# Editing an antibody Fv against a bacterial ParE-like toxin domain

The binder covered a largely hydrophobic stretch of β-strands on a bacterial ParE-like toxin domain-containing protein. An acidic turn bordered this surface, along with a loop and a helix that carried basic side chains.

Target sequence: MISHTTDRFRKALKELPDHIQHQAKVAFELWKKNPYHPSLRFKQIHSSKPIYSVRIGRGYRAIGVQEDEVMIWFWIGSHADYDKLITQI

Starting Fv: VH: QVQLVQSGAEVKKPGASVKLSCKASGFTSNRLIISWVRQAPGQGLEWMGEIIFKDGKTNYAQKFQGRVTITADTSTSTAYMELSSLRSEDTAVYYCARVLRFPIPFPNVEYLTYISSWGQGTLVTVSS VL: DIQMTQSPSSLSASVGDKVTITCHASQGINENLAWYQQKPGKAPKPLIYANTNLGSGVPSRFSGGGSGADYTLTISSLQPEDFATYYCQQVFRFPFTFGQGTKVEIK

A model of the two together, with the target as the first chain:
Amino acid sequence: MISHTTDRFRKALKELPDHIQHQAKVAFELWKKNPYHPSLRFKQIHSSKPIYSVRIGRGYRAIGVQEDEVMIWFWIGSHADYDKLITQI
Amino acid sequence: QVQLVQSGAEVKKPGASVKLSCKASGFTSNRLIISWVRQAPGQGLEWMGEIIFKDGKTNYAQKFQGRVTITADTSTSTAYMELSSLRSEDTAVYYCARVLRFPIPFPNVEYLTYISSWGQGTLVTVSS
Amino acid sequence: DIQMTQSPSSLSASVGDKVTITCHASQGINENLAWYQQKPGKAPKPLIYANTNLGSGVPSRFSGGGSGADYTLTISSLQPEDFATYYCQQVFRFPFTFGQGTKVEIK
Repeated sequence: MISHTTDRFRKALKELPDHIQHQAKVAFELWKKNPYHPSLRFKQIHSSKPIYSVRIGRGYRAIGVQEDEVMIWFWIGSHADYDKLITQI
Repeated sequence: QVQLVQSGAEVKKPGASVKLSCKASGFTSNRLIISWVRQAPGQGLEWMGEIIFKDGKTNYAQKFQGRVTITADTSTSTAYMELSSLRSEDTAVYYCARVLRFPIPFPNVEYLTYISSWGQGTLVTVSS
Repeated sequence: DIQMTQSPSSLSASVGDKVTITCHASQGINENLAWYQQKPGKAPKPLIYANTNLGSGVPSRFSGGGSGADYTLTISSLQPEDFATYYCQQVFRFPFTFGQGTKVEIK
């Protein structure tokens, strides 16, 4: 698996508290080893597009899009912002 | 890793046709997209067209419309490019390339597209 | 068709130099731009996608920038393995046209 981030994702990540930035790093390393680890809550969030989310700590989520061996993480934010966002897709 | 293996070199006379193949392996998605790009000796890269395996949809550069046909065999993961009415100017190395296209739904729906891997190239020489 | 024009067509540089290559699109392409490196006799190699994102395994000395119709590829400190021809490609609208290439040669 190859993991990339967008510029928008990197900017959003930098604006989060330092401990959340660390938790994101830990979550992505865990995802590479075992994407189905229960703590990640890795799941497809679009009915037809290969768009997925993972849990970052207790209050955050990240969203990515996958094709074959490549995942591109394009969004990260609070669970509240995530809930608002996913009602629109 | 994803690999693209192309058919061997061809020598053709003007007016003939050529059909090249490109076999993809090492991928896990059924959303394979293959493009064809050529490069004449000492020249730059020229995009010819692409095919989406899932539905057979093609897009061609206008310059080649009517002379190029791109097809796919999903059962063998193989794309083909046929170029007809060959001329000496069609002498080039022909590359197939794997395209990744990522649908990003917000803030606005957009696609992130790029060529992720290239075949080794196939030389086609057109001479009288 | 969107025309892509690279500058310069060629350049000579020494190891350690900063190199900047520009790519001009005939219309705005909303950062839908990729960069490729090609060495003689080899297929092109992906460097950058979506203007600013490094491809897998690409050294951090490579960077992309720009917006609208005008884009740059920068090599912050040229290495011996960076002598090659570089191409930009717009992936905004079919046909996905390339720039004519920029050859980077050893001085």

Every structure and outcome here was predicted by computation, and none was measured. H: and L: mark the binder's heavy and light chains, and unprefixed residues belong to the target. Numbering runs sequentially along each chain and follows no antibody scheme.

The starting design served as the first current lead. Its CDR-H3 lay across the strands, CDR-H1 met the acidic Glu67 and Asp68, and CDR-L2 sat near the target's N-terminal strand.

## Trial 1: H:Thr28Ile and H:Ile104Arg

The predicted effect of H:Thr28Ile with H:Ile104Arg was strongly negative. H:Thr28 in CDR-H1 had hydrogen-bonded to Asp68, and H:Ile104 in CDR-H3 had rested against Phe74. The variant could not be placed reliably on the target. Losing a hydroxyl and putting a charge on a hydrophobic patch were both possible causes.

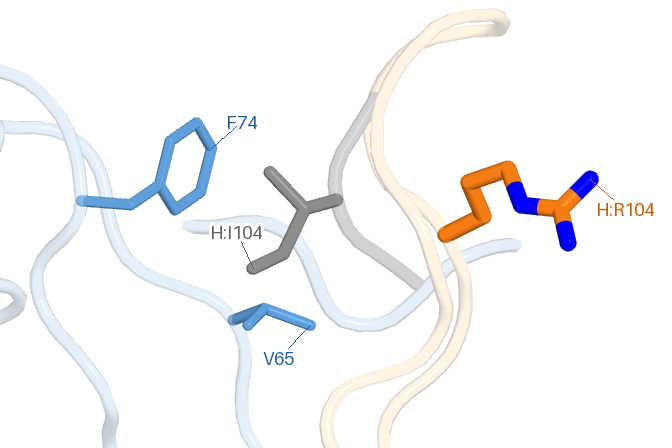
H:Ile104Arg beside Val65 and Phe74, with the old side chain gray, the new one orange and target residues blue. These views use one predicted model apiece and draw its polar contacts as dashes; the description keeps to bonds found in a majority of the models.

## Trial 2: H:Ile104Thr

H:Ile104Thr alone had a negative predicted effect. The contact with Phe74 gave way to a backbone hydrogen bond with Lys49. H:Phe106 lost Ile63, H:Pro107 lost Arg8 and H:Ser29 lost its bond to Asp68, while L:Thr52 and L:Asn53 picked up Asp7. The smaller, more polar threonine probably seated the loop less well.

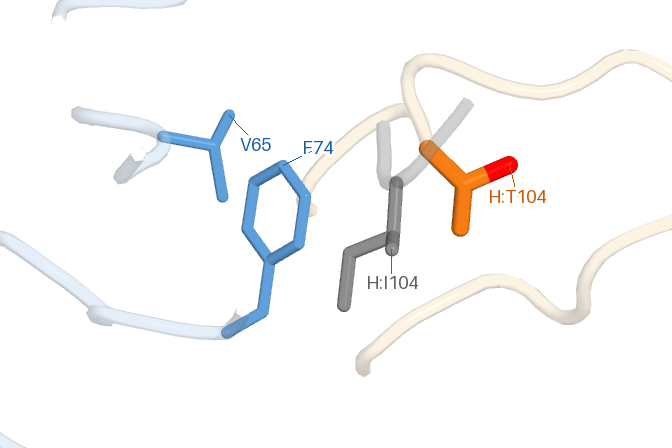
H:Ile104Thr with target Val65 and Phe74.

## Trial 3: H:Ile104Leu and H:Phe106Tyr

Pairing H:Ile104Leu with H:Phe106Tyr was strongly negative in the prediction. H:Phe106 had occupied a hydrophobic pocket formed by Ile63, Phe74, Trp75, Leu85 and Ile89, with H:Ile104 alongside on Phe74. No dependable complex emerged, although both edits were chemically conservative. The pocket may have offered no partner for a hydroxyl, or leucine's different branching may have fitted poorly.

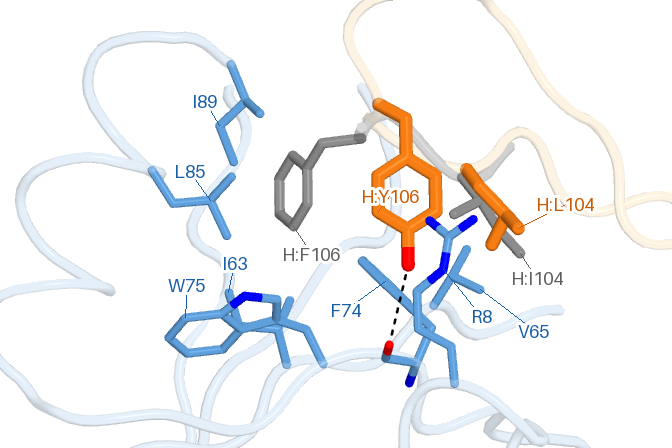
H:Phe106Tyr and H:Ile104Leu among target Ile63, Phe74, Trp75, Leu85 and Ile89.

## Trial 4: H:Thr28Val and L:Leu54Ile

For H:Thr28Val with L:Leu54Ile, the predicted effect was about neutral, and neither edit was kept. Valine, shaped like threonine but lacking its hydroxyl, only grazed Asp68, which suggested that the former hydrogen bonds were dispensable. In CDR-L2, isoleucine brushed His4 as lightly as leucine had.

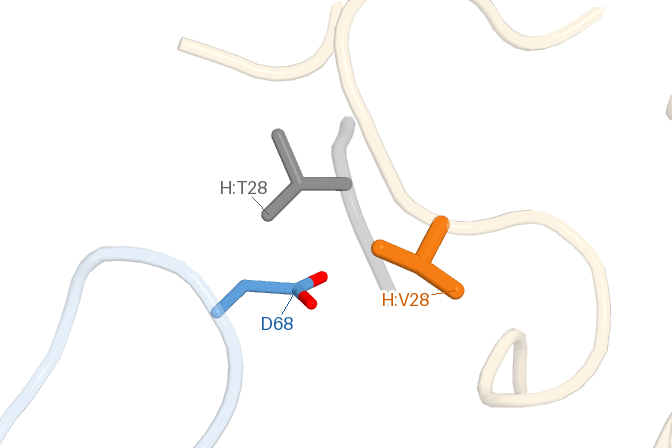
H:Thr28Val near target Asp68, with the old binder superimposed on the new pose.

## Trial 5: H:Leu100Ile, H:Phe106Leu, L:Gly55Thr and L:Ser56Glu

Together, H:Leu100Ile, H:Phe106Leu, L:Gly55Thr and L:Ser56Glu had a large negative predicted effect. Previously H:Leu100 had lain against Val70, L:Ser56 against Ile2, and L:Gly55 at the edge of His4. The variant's placement was uncertain. Leucine may have underfilled the pocket of H:Phe106, but no single edit could be blamed.

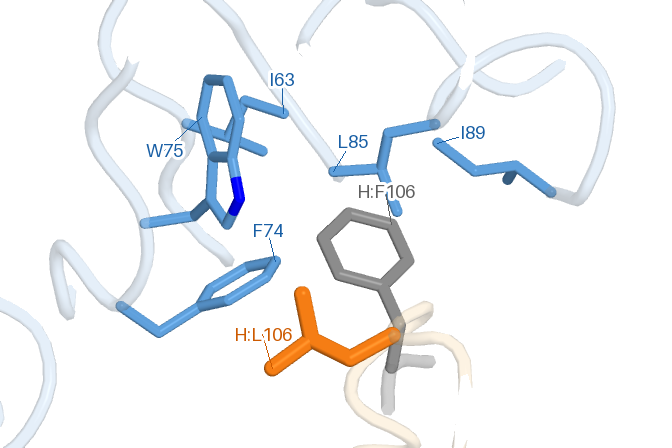
H:Phe106Leu with target Ile63, Phe74, Trp75, Leu85 and Ile89.

## Trial 6: H:Ser29His, H:Leu100Glu, H:Pro105Thr and H:Phe106Val

The prediction for H:Ser29His, H:Leu100Glu, H:Pro105Thr and H:Phe106Val was strongly negative. H:Ser29 had made a backbone hydrogen bond to Asp68, and H:Pro105 had covered Ile51 and Phe74. No trustworthy structure showed what replaced these contacts. Plausibly, threonine and valine supplied too little hydrophobic surface, while glutamate was repelled by the acidic turn.

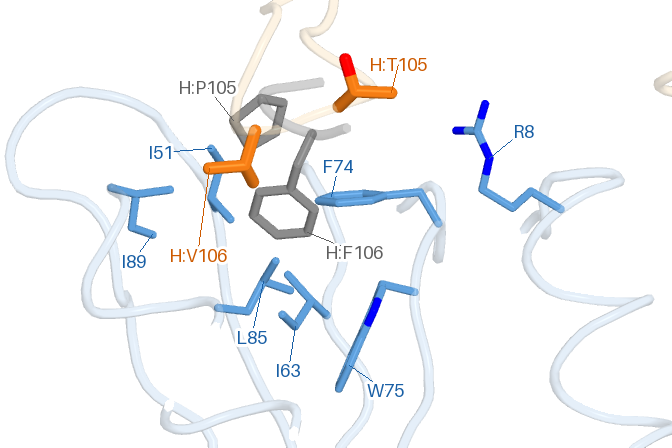
H:Phe106Val and H:Pro105Thr overlaid on the earlier pose, near target Ile51, Ile63, Phe74 and Trp75.

## Trial 7: H:Ser29Ala and L:Gly55Ser

A negative predicted effect followed H:Ser29Ala with L:Gly55Ser. Alanine made no lasting contact where serine had bonded to Asp68, and L:Ser55, like the glycine, hardly reached His4. H:Thr28 also lost a bond to Asp68. H:Phe106 gained a backbone hydrogen bond to Arg8 but left Ile63 and Trp75, so poorer pocket filling may have contributed.

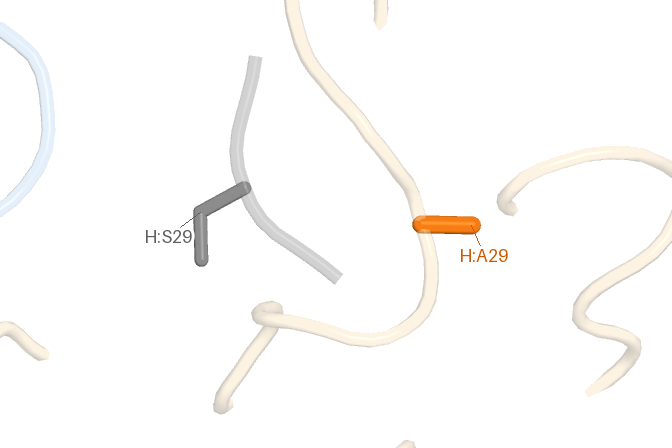
H:Ser29Ala, with the old binder superimposed on the new pose and no target residue near enough to draw.

## Trial 8: H:Leu100Arg, H:Arg101Leu, H:Pro105Ser and L:Tyr49Asp

Combining H:Leu100Arg, H:Arg101Leu, H:Pro105Ser and L:Tyr49Asp gave a strongly negative predicted effect. H:Arg101 had only skimmed Glu67, but H:Leu100 had met Val70, H:Pro105 had met Ile51 and Phe74, and framework L:Tyr49 had leaned on His4. Making those packing residues charged or polar might explain why no convincing complex was found.

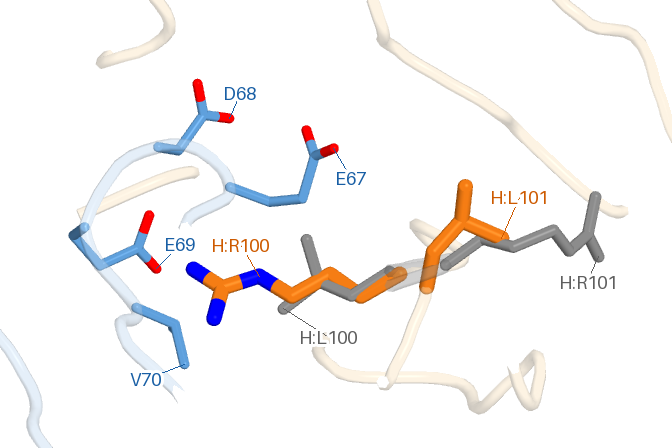
H:Leu100Arg and H:Arg101Leu overlaid on the earlier pose, beside target Glu67, Asp68, Glu69 and Val70.

## Trial 9: H:Phe53Pro and H:Leu112Ile

The predicted effect of H:Phe53Pro with H:Leu112Ile was positive, and this variant became the current lead. Neither phenylalanine nor proline at H:53, in CDR-H2, made a stable target contact, and H:Ile112 sat on Ile72 as leucine had. The contacts did not explain the gain.

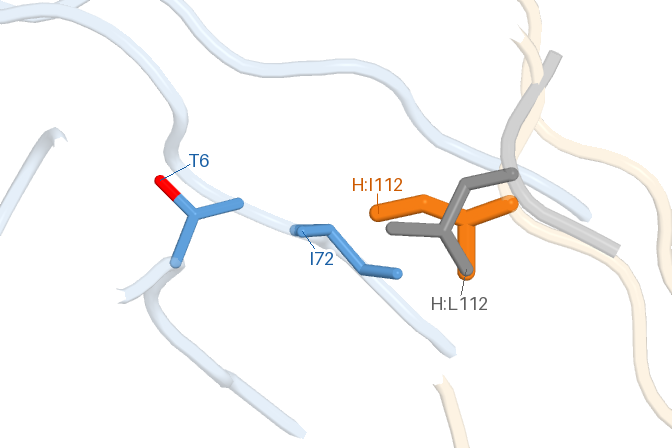
H:Leu112Ile with target Thr6 and Ile72.

## Trial 10: L:Leu54Lys

L:Leu54Lys was roughly neutral in the prediction and was not carried forward. Both residues made only glancing contact with His4. The side chain probably lay too far toward the rim for its charge to matter.

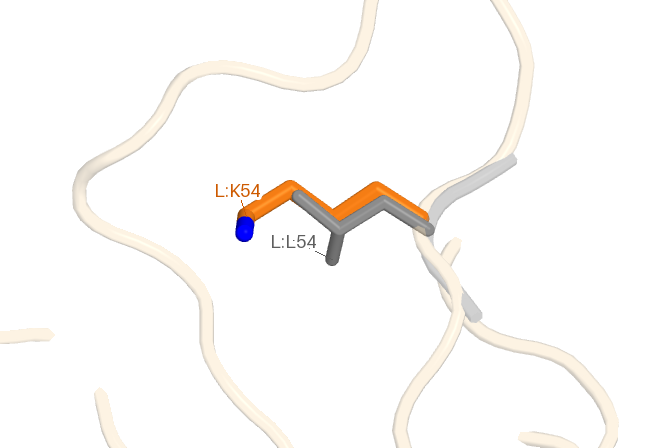
L:Leu54Lys, with no target residue close enough to show.

## Trial 11: H:Arg31His and H:Pro107Trp

H:Arg31His with H:Pro107Trp had a strongly negative predicted effect. H:Arg31 had formed a salt bridge with Glu67, whereas the shorter, mostly uncharged histidine scarcely reached Glu67 or Asp68. Tryptophan only brushed Arg8, where proline had fitted closely. H:Thr28 also lost its backbone bond to Asp68, and H:Phe106 lost Trp75. Either edit could have been responsible.

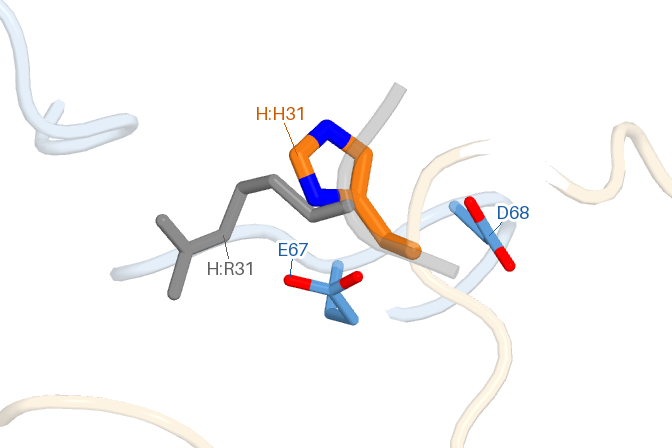
H:Arg31His with target Glu67 and Asp68.

## Trial 12: H:Pro103Asp

H:Pro103Asp had a positive predicted effect and joined the current lead. This CDR-H3 proline had rested against Lys49 and Val65, and aspartate instead formed a salt bridge with Lys49. L:Ser56 also regained contact with Ile2. At this edge of the hydrophobic surface, a complementary charge appeared to be worth more than proline's packing.

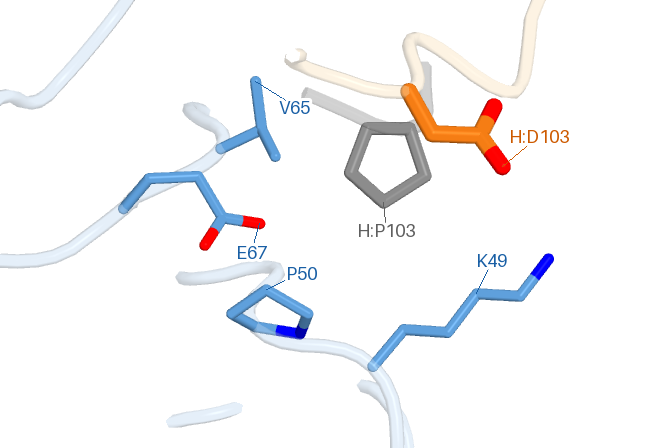
H:Pro103Asp with target Lys49, Pro50, Val65 and Glu67.

## Trial 13: H:Ile104Ser

With H:Ile104Ser, the predicted effect was strongly negative. Serine lost Phe74 and found no stable partner, and the binder shifted. H:Phe102 moved from Glu67, Val70 and Ile72 onto Phe74, while H:Leu100 met Glu67 and H:Pro105 met Ile89. Like the threonine result, this suggested that isoleucine's hydrophobic bulk kept the loop in position.

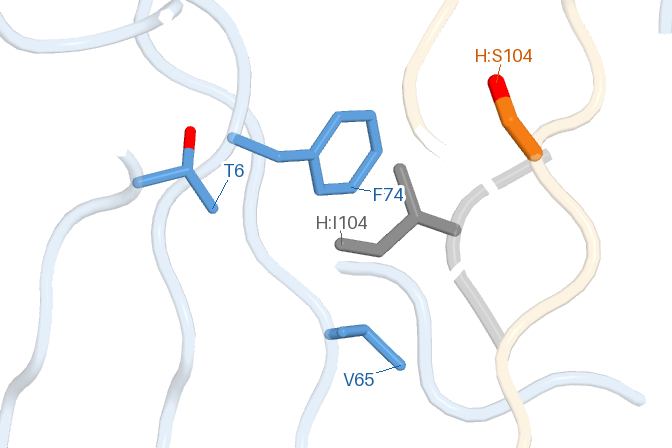
H:Ile104Ser with target Thr6, Val65 and Phe74.

## Trial 14: H:Leu100Gln

The prediction for H:Leu100Gln was negative. In the current lead, leucine had only light contact with Glu67, Asp68 and Val70. Glutamine hydrogen-bonded to the backbone of Glu67, but the salt bridge between H:Asp103 and Lys49 disappeared. The new bond apparently did not repay that loss.

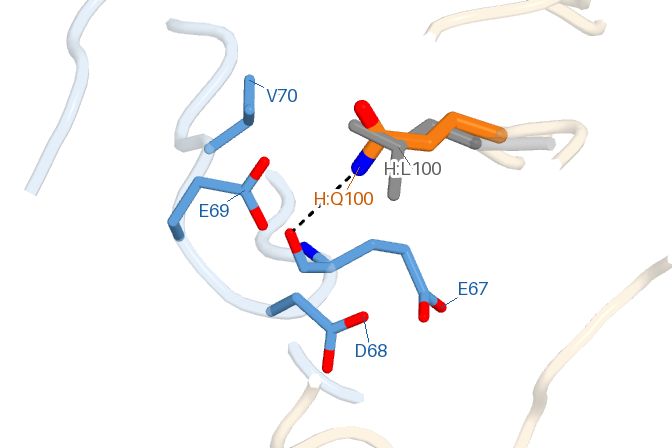
H:Leu100Gln with target Glu67, Asp68, Glu69 and Val70.

## Trial 15: H:Ser29Asp, H:Val109Pro, L:Asn53Leu and L:Leu54Lys

Together, H:Ser29Asp, H:Val109Pro, L:Asn53Leu and L:Leu54Lys had a positive predicted effect, and all entered the current lead. L:Asn53 had hydrogen-bonded to Arg10, whereas leucine settled against His4. L:Lys54 turned a marginal contact with His4 into a backbone hydrogen bond. Packing was gained between H:Arg31 and Pro50 and between H:Leu100 and Asp68, but lost between L:Tyr49 and His4 and between L:Ser56 and Ile2.

H:Ser29 had no stable contact by then, and aspartate placed a potentially repulsive charge near Glu67 and Asp68. H:109 lacked a lasting partner before and after. The new arrangement around His4 was a plausible source of the gain, though L:Leu54Lys alone had been neutral and the other edits were never isolated.

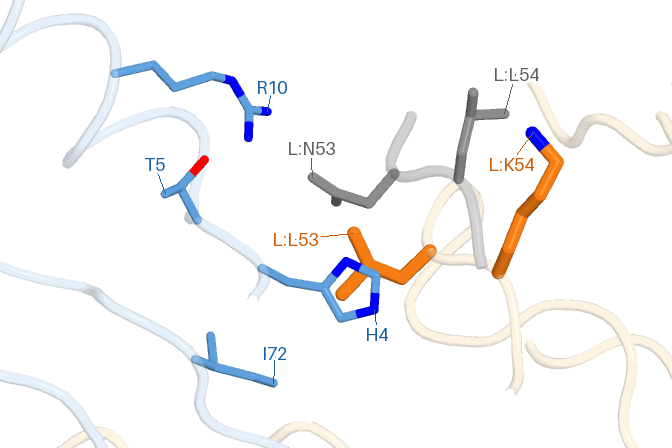
L:Asn53Leu and L:Leu54Lys with target His4, Thr5, Arg10 and Ile72.

## Trial 16: H:Leu100Trp, H:Arg101Val, H:Phe102Pro and L:Leu53Tyr

For H:Leu100Trp, H:Arg101Val, H:Phe102Pro and L:Leu53Tyr, the predicted effect was strongly negative. H:Phe102 had spanned Val65, Gln66, Glu67, Val70 and Ile72. H:Leu100 had met Asp68, H:Arg101 had grazed Glu67, and L:Leu53 had covered His4. The variant gave no reliable binding mode. Proline probably could not replace the broad aromatic contact, although the bulkier tryptophan and tyrosine may also have interfered.

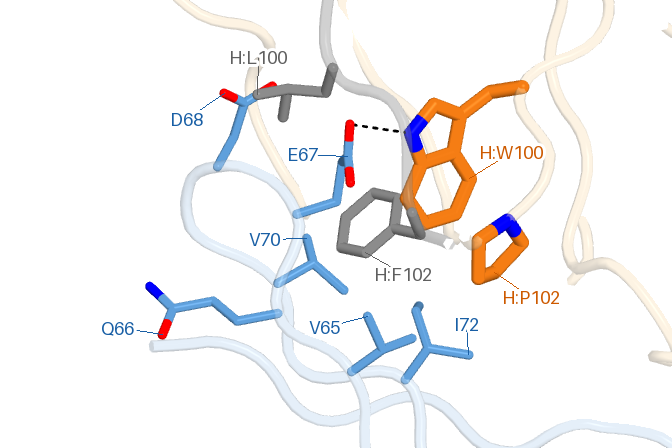
H:Phe102Pro and H:Leu100Trp with target Val65, Gln66, Glu67, Asp68, Val70 and Ile72.

## The final design and the target's preferences

The best design came from trial 15 and carried H:Ser29Asp, H:Phe53Pro, H:Pro103Asp, H:Val109Pro, H:Leu112Ile, L:Asn53Leu and L:Leu54Lys. Relative to the start, their predicted effect was strongly positive, and the interface was modelled with confidence.

Final Fv: VH: QVQLVQSGAEVKKPGASVKLSCKASGFTDNRLIISWVRQAPGQGLEWMGEIIPKDGKTNYAQKFQGRVTITADTSTSTAYMELSSLRSEDTAVYYCARVLRFDIPFPNPEYITYISSWGQGTLVTVSS VL: DIQMTQSPSSLSASVGDKVTITCHASQGINENLAWYQQKPGKAPKPLIYANTLKGSGVPSRFSGGGSGADYTLTISSLQPEDFATYYCQQVFRFPFTFGQGTKVEIK

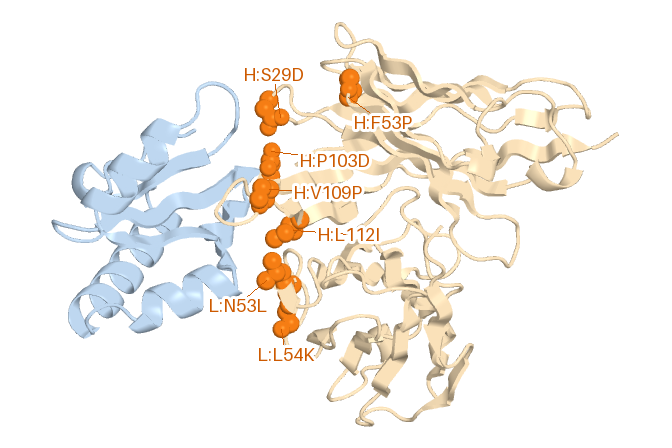
The whole final complex, with the target pale blue, the binder pale orange and side chains that differ from the start as orange spheres.

The predictions favored a hydrophobic CDR-H3 across the strands: phenylalanine at H:102 over Val65, Val70 and Ile72, isoleucine at H:104 and proline at H:105 on Phe74, phenylalanine at H:106 in the pocket, and an aliphatic residue at H:112 on Ile72. Of these positions, only H:104 was tested alone.

Around that core they favored complementary charges, with H:Arg31 at Glu67, H:Arg98 at Asp68 and H:Asp103 at Lys49. The best design also held His4 through a leucine at L:53 and hydrogen bonds from L:Tyr49 and the L:Lys54 backbone.

The clearest things to avoid were small polar residues at H:104 and glutamine in place of H:Leu100. Every combination that replaced H:Arg31, H:Phe102, H:Pro105, H:Phe106 or H:Pro107 was also strongly disfavored, so the predictions supported keeping those residues and seeking gains at the rim.